# Swapping residues in a nanobody against an ArnR1-like protein

The target was an ArnR1-like winged helix-turn-helix domain-containing protein from a Candidatus Bathyarchaeota archaeon.

Target sequence, possibly a single domain: MPHQKPSKLELYVEILRSLEKLQSSNILSIQEATNIEQAFLRRAMSFLEAQNLVRRESVQNETFYMTTPRGDRVSRYFTASPQPEQPNENPLNRLA

Starting nanobody, numbered sequentially along the chain: EVQLVESGGGLVQAGGSLRLSCVASGITISNDLMAWYRQPPGNERDWVATILGDATGYADSVKGRFTVSRDNAKNTLYLQMNSLEPEDTATYYCWDLDNRIWGQGTLVTVSS

Folding the sequences together gives this model.
């Protein structure tokens, strides 16, 4: 029986987590770190860039990807507790 | 004023369905990471579902029964809840990661 494929959301999160660890990386290094099939990875990077979760820079004619501040927040959301502890106000004041 | 307002909660028999709405005002949520959480009576707030673009994710306890979606024209997030169980009884909250705001919550009670 074939096993379940990861969801698009799971793929996006894996990419963001990898980029946060690598700080900045070319597509080959991202593929090695995530083990995501290259065609899917390229489409996912395009989506993440369109969503301002990653950005690219050219350095000496090489393309590097890194997370944006928004990408960092999304990565932290999935890496930390699934329940956000910091609404727009102090959580202790919310209880009072 | 920026706010999220949930609605659609109520009393429903086990096996029933409800659709929750979360209407955003003062912000546009079309590309935001949005989530549903729930707080059962006497318990901590638990993650239910997340949507980012058209990608969705669900807690194992609701997978296959709940569907998160969004209507950009109405600036509204939805949670379709089917095959409800008494264990789904909770106050349901929507949350916007990008704006870091919670809604006020809507109570869902599922009776045996």
């Amino acid at each position: 029986m074939p096993h379940q494929k990861p969801s698009k959301l799971e793929l996006y999160v894996e990419i963001l987590r990898s980029l946060e660890k690598l700080q900045s990386s070319n597509i080959l290094s991202i593929q090695e770190a995530t083990n995501i099939e290259q065609a899917f990875l390229r489409r996912a990077m395009s989506f993440l860039e369109a969503q301002n979760l990653v950005r690219r820079e050219s350095v000496q004619n090489e393309t590097f990807y890194m997370t944006t501040p928004r990408g960092d927040r999304v990565s932290r959301y999935f890496t930390a507790s699934p329940q956000p502890e910091q609404p727009n106000e102090n959580p202790l004041n919310r209880l009072a | 004023e920026v706010q999220l307002v949930e609605s659609g909660g109520g009393l429903v028999q086990a096996g029933g369905s409800l659709r929750l709405s979360c209407v955003a005002s003062g912000i546009t949520i079309s590309n935001d990471l949005m989530a549903w959480y729930r707080q059962p009576p006497g318990n901590e707030r638990d993650w239910v579902a997340t949507i980012l673009g058209d990608a969705t994710g669900y807690a194992d306890s609701v997978k296959g029964r709940f569907t998160v979606s969004r209507d950009n024209a109405k600036n509204t997030l939805y949670l379709q809840m089917n095959s409800l169980e008494p264990e789904d009884t909770a106050t349901y909250y929507c949350w916007d990661l990008d704006n870091r705001i919670w809604g006020q919550g809507t109570l869902v009670t599922v009776s045996s």

All structures and binding outcomes here came from computed predictions, not measurements.

## Round 1: A55I and W95F

The A55I and W95F swaps decreased the binder's predicted affinity. In CDR2, I55 kept alanine's contacts with target K8, L9 and Y12 and added F47. In CDR3, F95 kept target P84 but lost tryptophan's contact with Y77. Other links went too: binder N31 to target Q51, binder L52 to L9, and the hydrogen bond from binder T50 to Y77. These losses may have outweighed the gain, and the starting design remained the baseline.

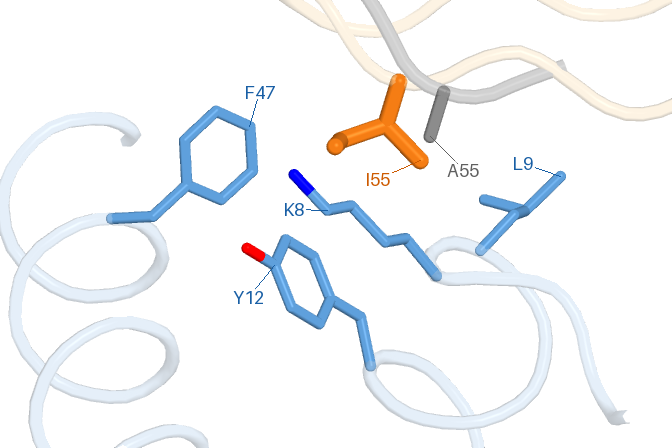
A55I beside target K8, L9, Y12 and F47, with the old side chain gray, the new one orange and target residues blue. These views use one predicted model apiece and draw its polar contacts as dashes; the text follows the consensus of the predictions, so the two can differ.

## Round 2: D32T, L33M and T56S

These swaps were predicted to hurt binding. In CDR1, T32 only grazed target R70, as aspartate had, and M33 covered the same hydrophobic patch as leucine: target V74, Y77 and F78. S56 gained a backbone hydrogen bond to target S7, and binder R100 formed a salt bridge with E85. The new polar links apparently did not compensate for binder N31 leaving Q51 and T50 losing its bond to Y77.

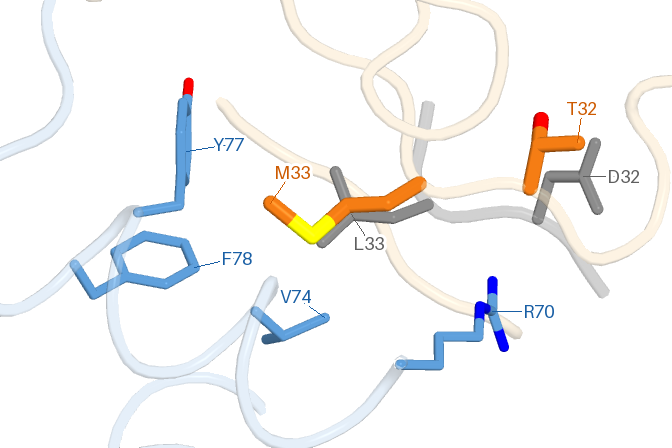
L33M and D32T with target R70, V74, Y77 and F78.

## Round 3: G57Y, W95M and I101S

With G57Y, W95M and I101S, the binder underperformed the baseline in the prediction. Y57 lay against target L9 and E10, where glycine had only brushed L9. The pose shifted, however: M95 met target L92 instead of Y77 and P84, and binder L33 lost V74. Position 101 had no lasting contact either way. Losing the ring at 95 or adding bulk at 57 could each have moved the binder.

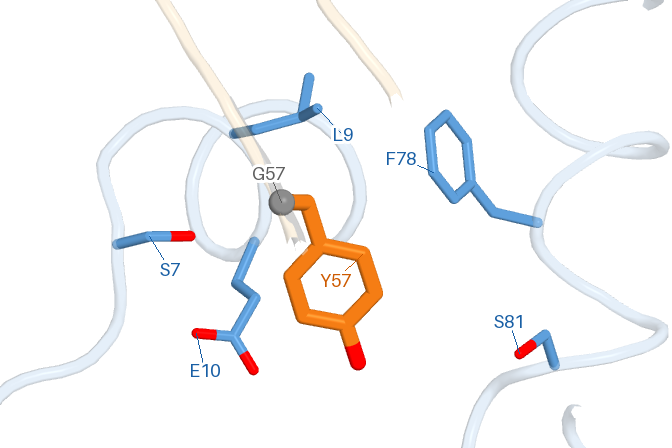
G57Y with target S7, L9, E10, F78 and S81, the old binder superposed on the new pose.

## Round 4: L52F and D54Q

The modelled complex bearing L52F and D54Q was likely looser than the baseline's. Binder L52 had touched target L9 and L53, whereas phenylalanine left L9 and lay against F47, Q51 and L53. Q54 lost aspartate's faint contact with target K8. Binder N31 and T50 again lost their links to Q51 and Y77, suggesting that the larger ring might have disturbed its neighbors.

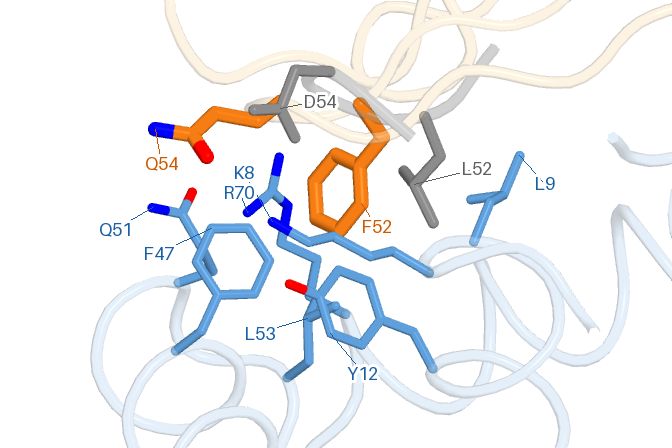
L52F and D54Q with target K8, L9, Y12, F47, Q51, L53 and R70.

## Round 5: T50S, L52A and I101V

In this variant, predicted recognition of the target was far poorer, and no reliable binding arrangement emerged. In the baseline, binder T50 hydrogen-bonded to Y77 and rested on F78, while L52 covered target L9 and L53. Serine kept a hydroxyl, but both CDR2 swaps removed nonpolar surface, plausibly leaving the interface underfilled. I101 had made no lasting contact.

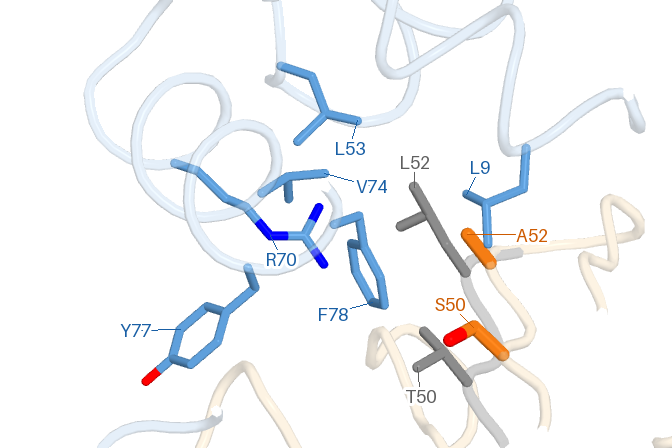
L52A and T50S with target L9, L53, R70, V74, Y77 and F78.

## Round 6: G53S and R100I

The G53S and R100I swaps left predicted affinity about the same. Binder S53 settled against target F47, which glycine had only grazed, while binder N31 lost Q51. Neither arginine nor isoleucine at 100 engaged the target steadily. The pair seemed tolerated, but it was not carried forward.

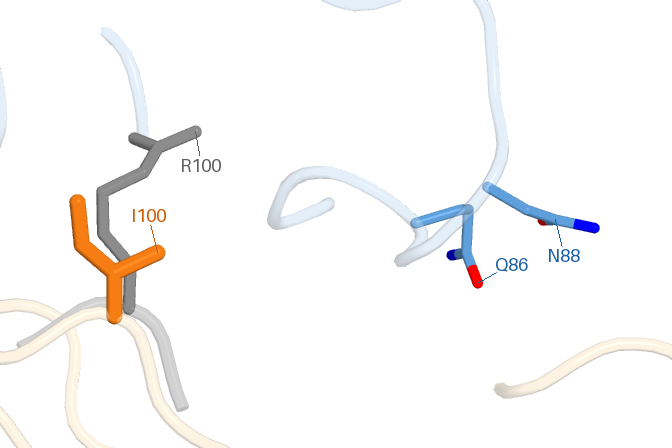
R100I near target Q86 and N88.

## Round 7: L33R, L52I and L97N

These swaps were predicted to hurt binding severely, leaving the binder's placement uncertain. Binder L33 and L97 had both covered target V74 and Y77. Burying a charged arginine and a polar asparagine there would cost hydration, and R33 might also have been repelled by target R70 and R73. L52I altered the branching of a third contact leucine, so no single cause could be assigned.

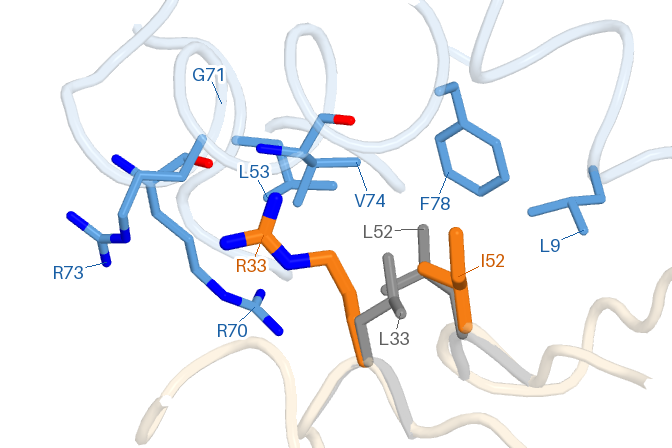
L33R and L52I superposed on the baseline pose, with target L9, L53, R70, G71, R73, V74 and F78.

## Round 8: L33K, L97I and I101V

Carrying L33K, L97I and I101V, the binder fell far below the baseline in the prediction and found no dependable pose. Lysine again put a positive charge at the position facing target V74, Y77 and F78, a probable mismatch. I97 remained hydrophobic, although branching closer to the backbone may have changed its fit. V101 trimmed a residue outside the interface.

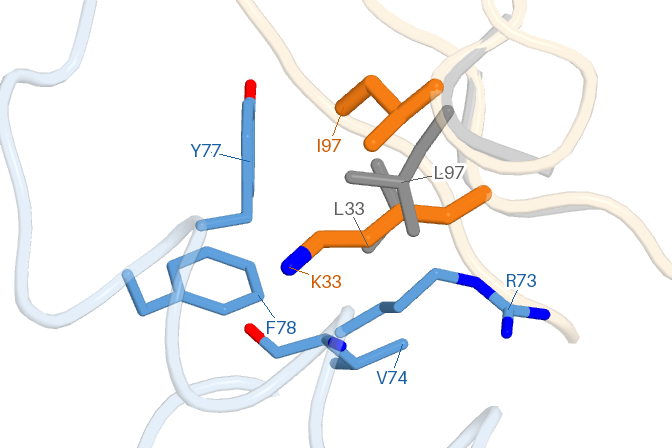
L33K and L97I superposed on the baseline pose, with target R73, V74, Y77 and F78.

## Round 9: N31H, G53E and I101K

The computed complex with these swaps was likely looser than the baseline's. Binder H31 kept the backbone hydrogen bond to target R70 but lost Q51. E53 now lay against target F47 and Q51, and K101 had no steady partner. The pose shifted and binder L52 left L9, perhaps because glutamate needed much more room than glycine.

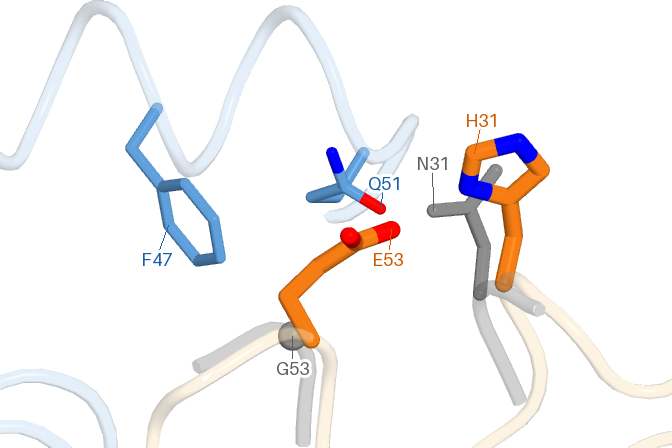
N31H and G53E with target F47 and Q51.

## Round 10: L52Y, A55I and W95F

In this variant, modelled recognition was far poorer, with no trustworthy pose. It differed from the round 1 variant only by L52Y, so tyrosine accounted for the further decline on that background. A large ring with a polar tip probably fitted badly where leucine had met target L9 and L53.

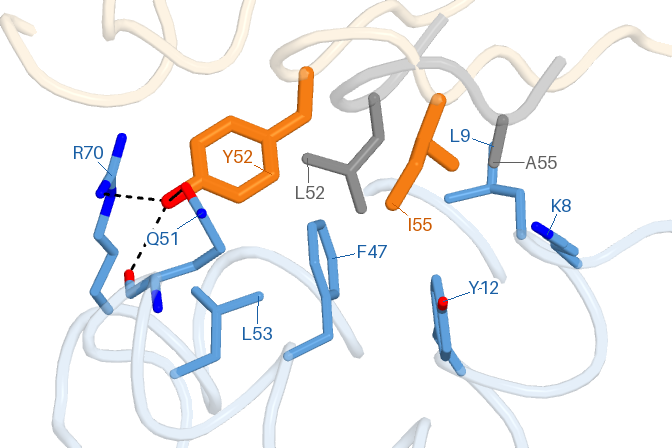
L52Y and A55I with target K8, L9, Y12, F47, Q51, L53 and R70.

## Round 11: N31Y, D54A and R100W

These swaps decreased the binder's predicted affinity. Like histidine, Y31 kept the backbone bond to target R70 but lost Q51. A54 skimmed target F47 instead of K8, binder A55 also lost K8, and W100 only brushed P84. The added aromatic rings thus found little to rest on, which may explain why they failed to offset the losses.

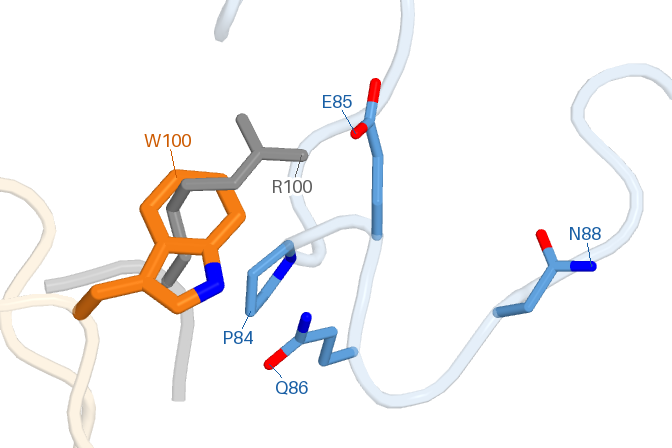
R100W near target P84, E85, Q86 and N88.

## Round 12: L33M, A55W and D98Q

This combination was predicted to hurt binding greatly, and the pose was unresolved. M33 had kept its contacts in round 2, making the other swaps stronger suspects. Tryptophan may have been too large for alanine's place against target K8, L9 and Y12. Neutral Q98 could not reproduce the salt bridge between binder D98 and target R70.

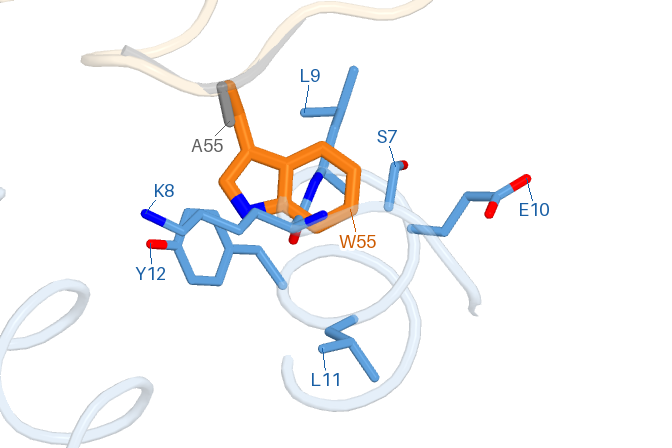
A55W superposed on the baseline pose, with target S7, K8, L9, E10, L11 and Y12.

## Round 13: A55I and G57D

With A55I and G57D, the binder outperformed the baseline in the prediction, and both swaps were carried forward. I55 again added target F47 to K8, L9 and Y12. D57 hydrogen-bonded to target S7 and rested on L9, apparently offsetting a nearby like charge on E10 and binder N31's loss of Q51. A55I had also appeared in losing variants, so its companions evidently mattered.

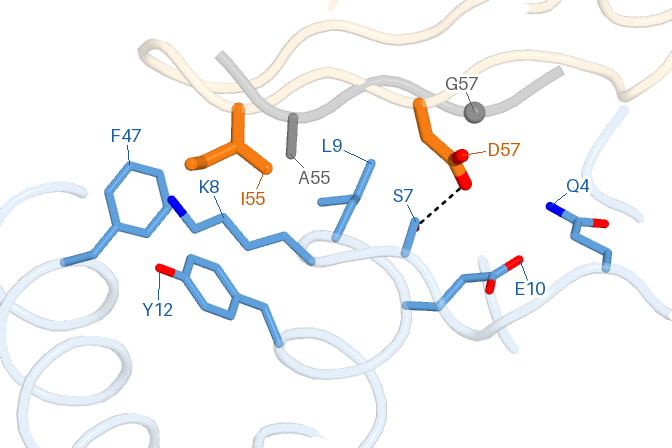
A55I and G57D with target Q4, S7, K8, L9, E10, Y12 and F47.

## Round 14: L33F and L52N

The modelled complex bearing L33F and L52N was likely much looser than the new baseline's, and its geometry was uncertain. Binder L52 had by now spanned target L9, F47 and L53, a nonpolar surface ill-suited to asparagine. F33 preserved hydrophobicity, but its rigid ring may have crowded target V74, Y77 and F78.

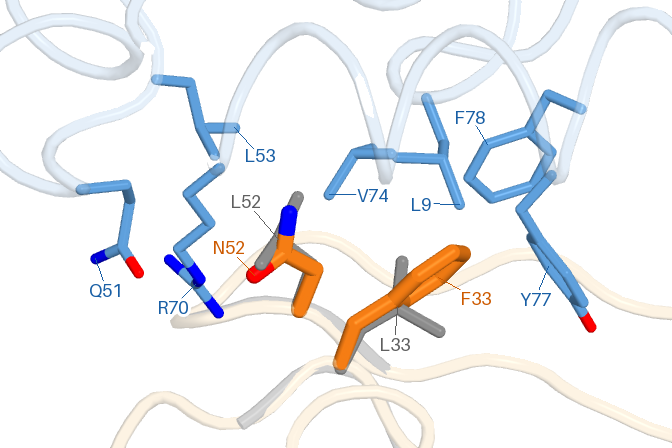
L52N and L33F superposed on the baseline pose, with target L9, Q51, L53, R70, V74, Y77 and F78.

## Round 15: D57N, L97V and R100G

In this variant, predicted recognition was far poorer. N57 removed the like-charge pairing with target E10 and kept L9, but lost the hydrogen bond to S7. The shorter V97 kept target Y77 but no longer reached V74. G100 removed a positive charge near target R73 and grazed P91. The pose shifted, with binder T50 gaining F78. Relieving the repulsions seemed to count for less than the lost contacts.

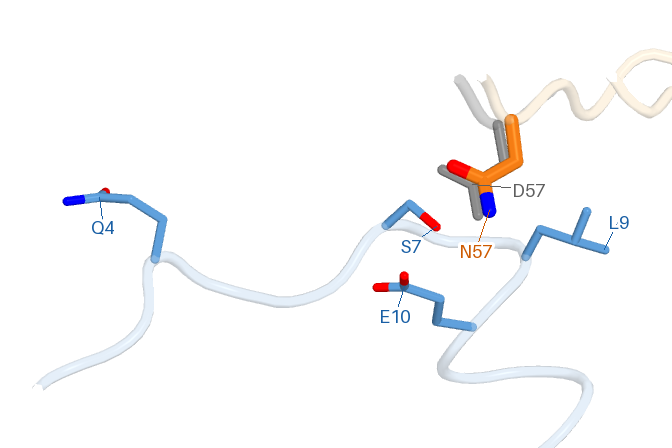
D57N with target Q4, S7, L9 and E10.

## Round 16: N31Q, T50H and D54H

These swaps increased the binder's predicted affinity and entered the baseline together. Q31, longer than asparagine, hydrogen-bonded to target Q51 while keeping the backbone bond to R70. T50 had been resting on target L9, whereas H50 spanned L9, Y77 and F78 and hydrogen-bonded to Y77. H54 turned a glancing contact with F47 into a firm one, and binder W102 gained Q86. Histidine's flat, polar ring plausibly suited these aromatic neighbors, although no swap was tested alone.

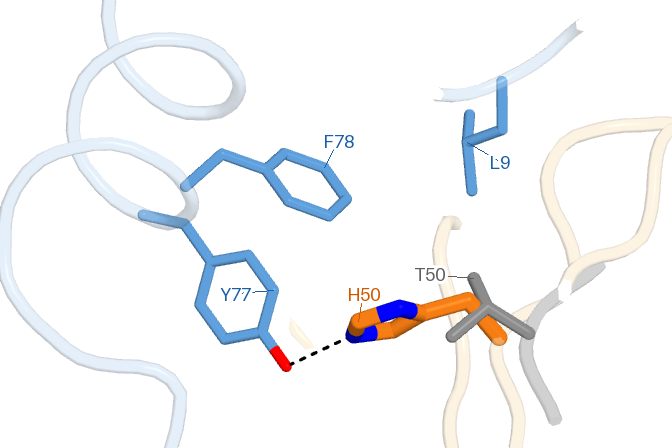
T50H with target L9, Y77 and F78.

## Round 17: S30G, W95F and L97M

The S30G, W95F and L97M swaps were predicted to help binding and were kept. Position 30 made no lasting contact before or after. In this baseline W95 had engaged only target P84, and F95 added Y77, the reverse of round 1. Flexible M97 preserved leucine's contacts with V74 and Y77, and binder R45 gained E85. The fit of F95 therefore seemed to depend on its surroundings, possibly H50 or M97.

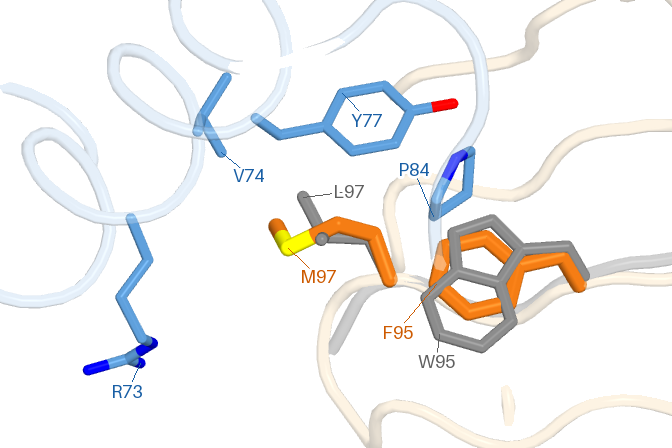
L97M and W95F with target R73, V74, Y77 and P84.

## The final design

The round 17 variant was the best overall, with a confidently modelled interface and far better predicted binding than the start. It carried S30G, N31Q, T50H, D54H, A55I, G57D, W95F and L97M.

Final sequence: EVQLVESGGGLVQAGGSLRLSCVASGITIGQDLMAWYRQPPGNERDWVAHILGHITDYADSVKGRFTVSRDNAKNTLYLQMNSLEPEDTATYYCFDMDNRIWGQGTLVTVSS

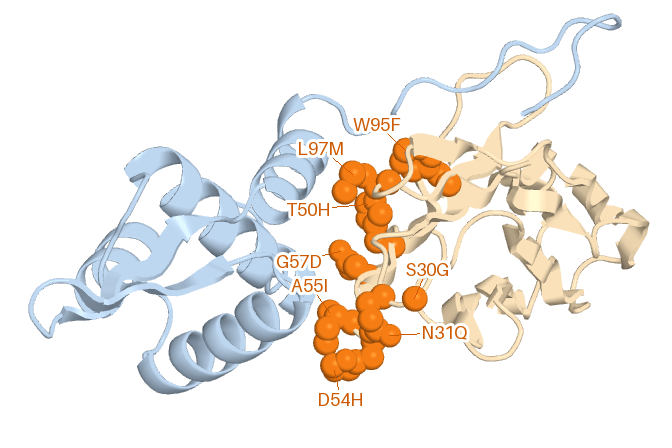
The final complex, with the target pale blue, the binder pale orange and side chains that differ from the start as orange spheres.

## What this target wants from a binder

The predictions favored close hydrophobic cover of the target's helical V74, Y77 and F78 patch. Binder L33, F95 and M97 supplied it, while H50 and framework Y37 hydrogen-bonded to Y77. Beside this patch, target R70 paired with acidic D98 and the backbone of position 31.

Around target L9, Y12, F47 and L53, the predictions favored medium-sized aliphatic side chains, L52 and I55, flanked by H54 on F47 and D57 bonding to S7. Framework Y37, Q39, R45 and W102 held the target's P82 to P87 loop and were never varied. Binder positions 30, 100 and 101 offered little direct contact.

The predictions disfavored variants with positive charge at binder position 33, any tested replacement of L52, short or polar residues at 97, or tryptophan at 55 combined with loss of the D98 charge. Because swaps came in groups, and the same swap could appear in both winners and losers, these preferences are best read as depending on the neighboring residues.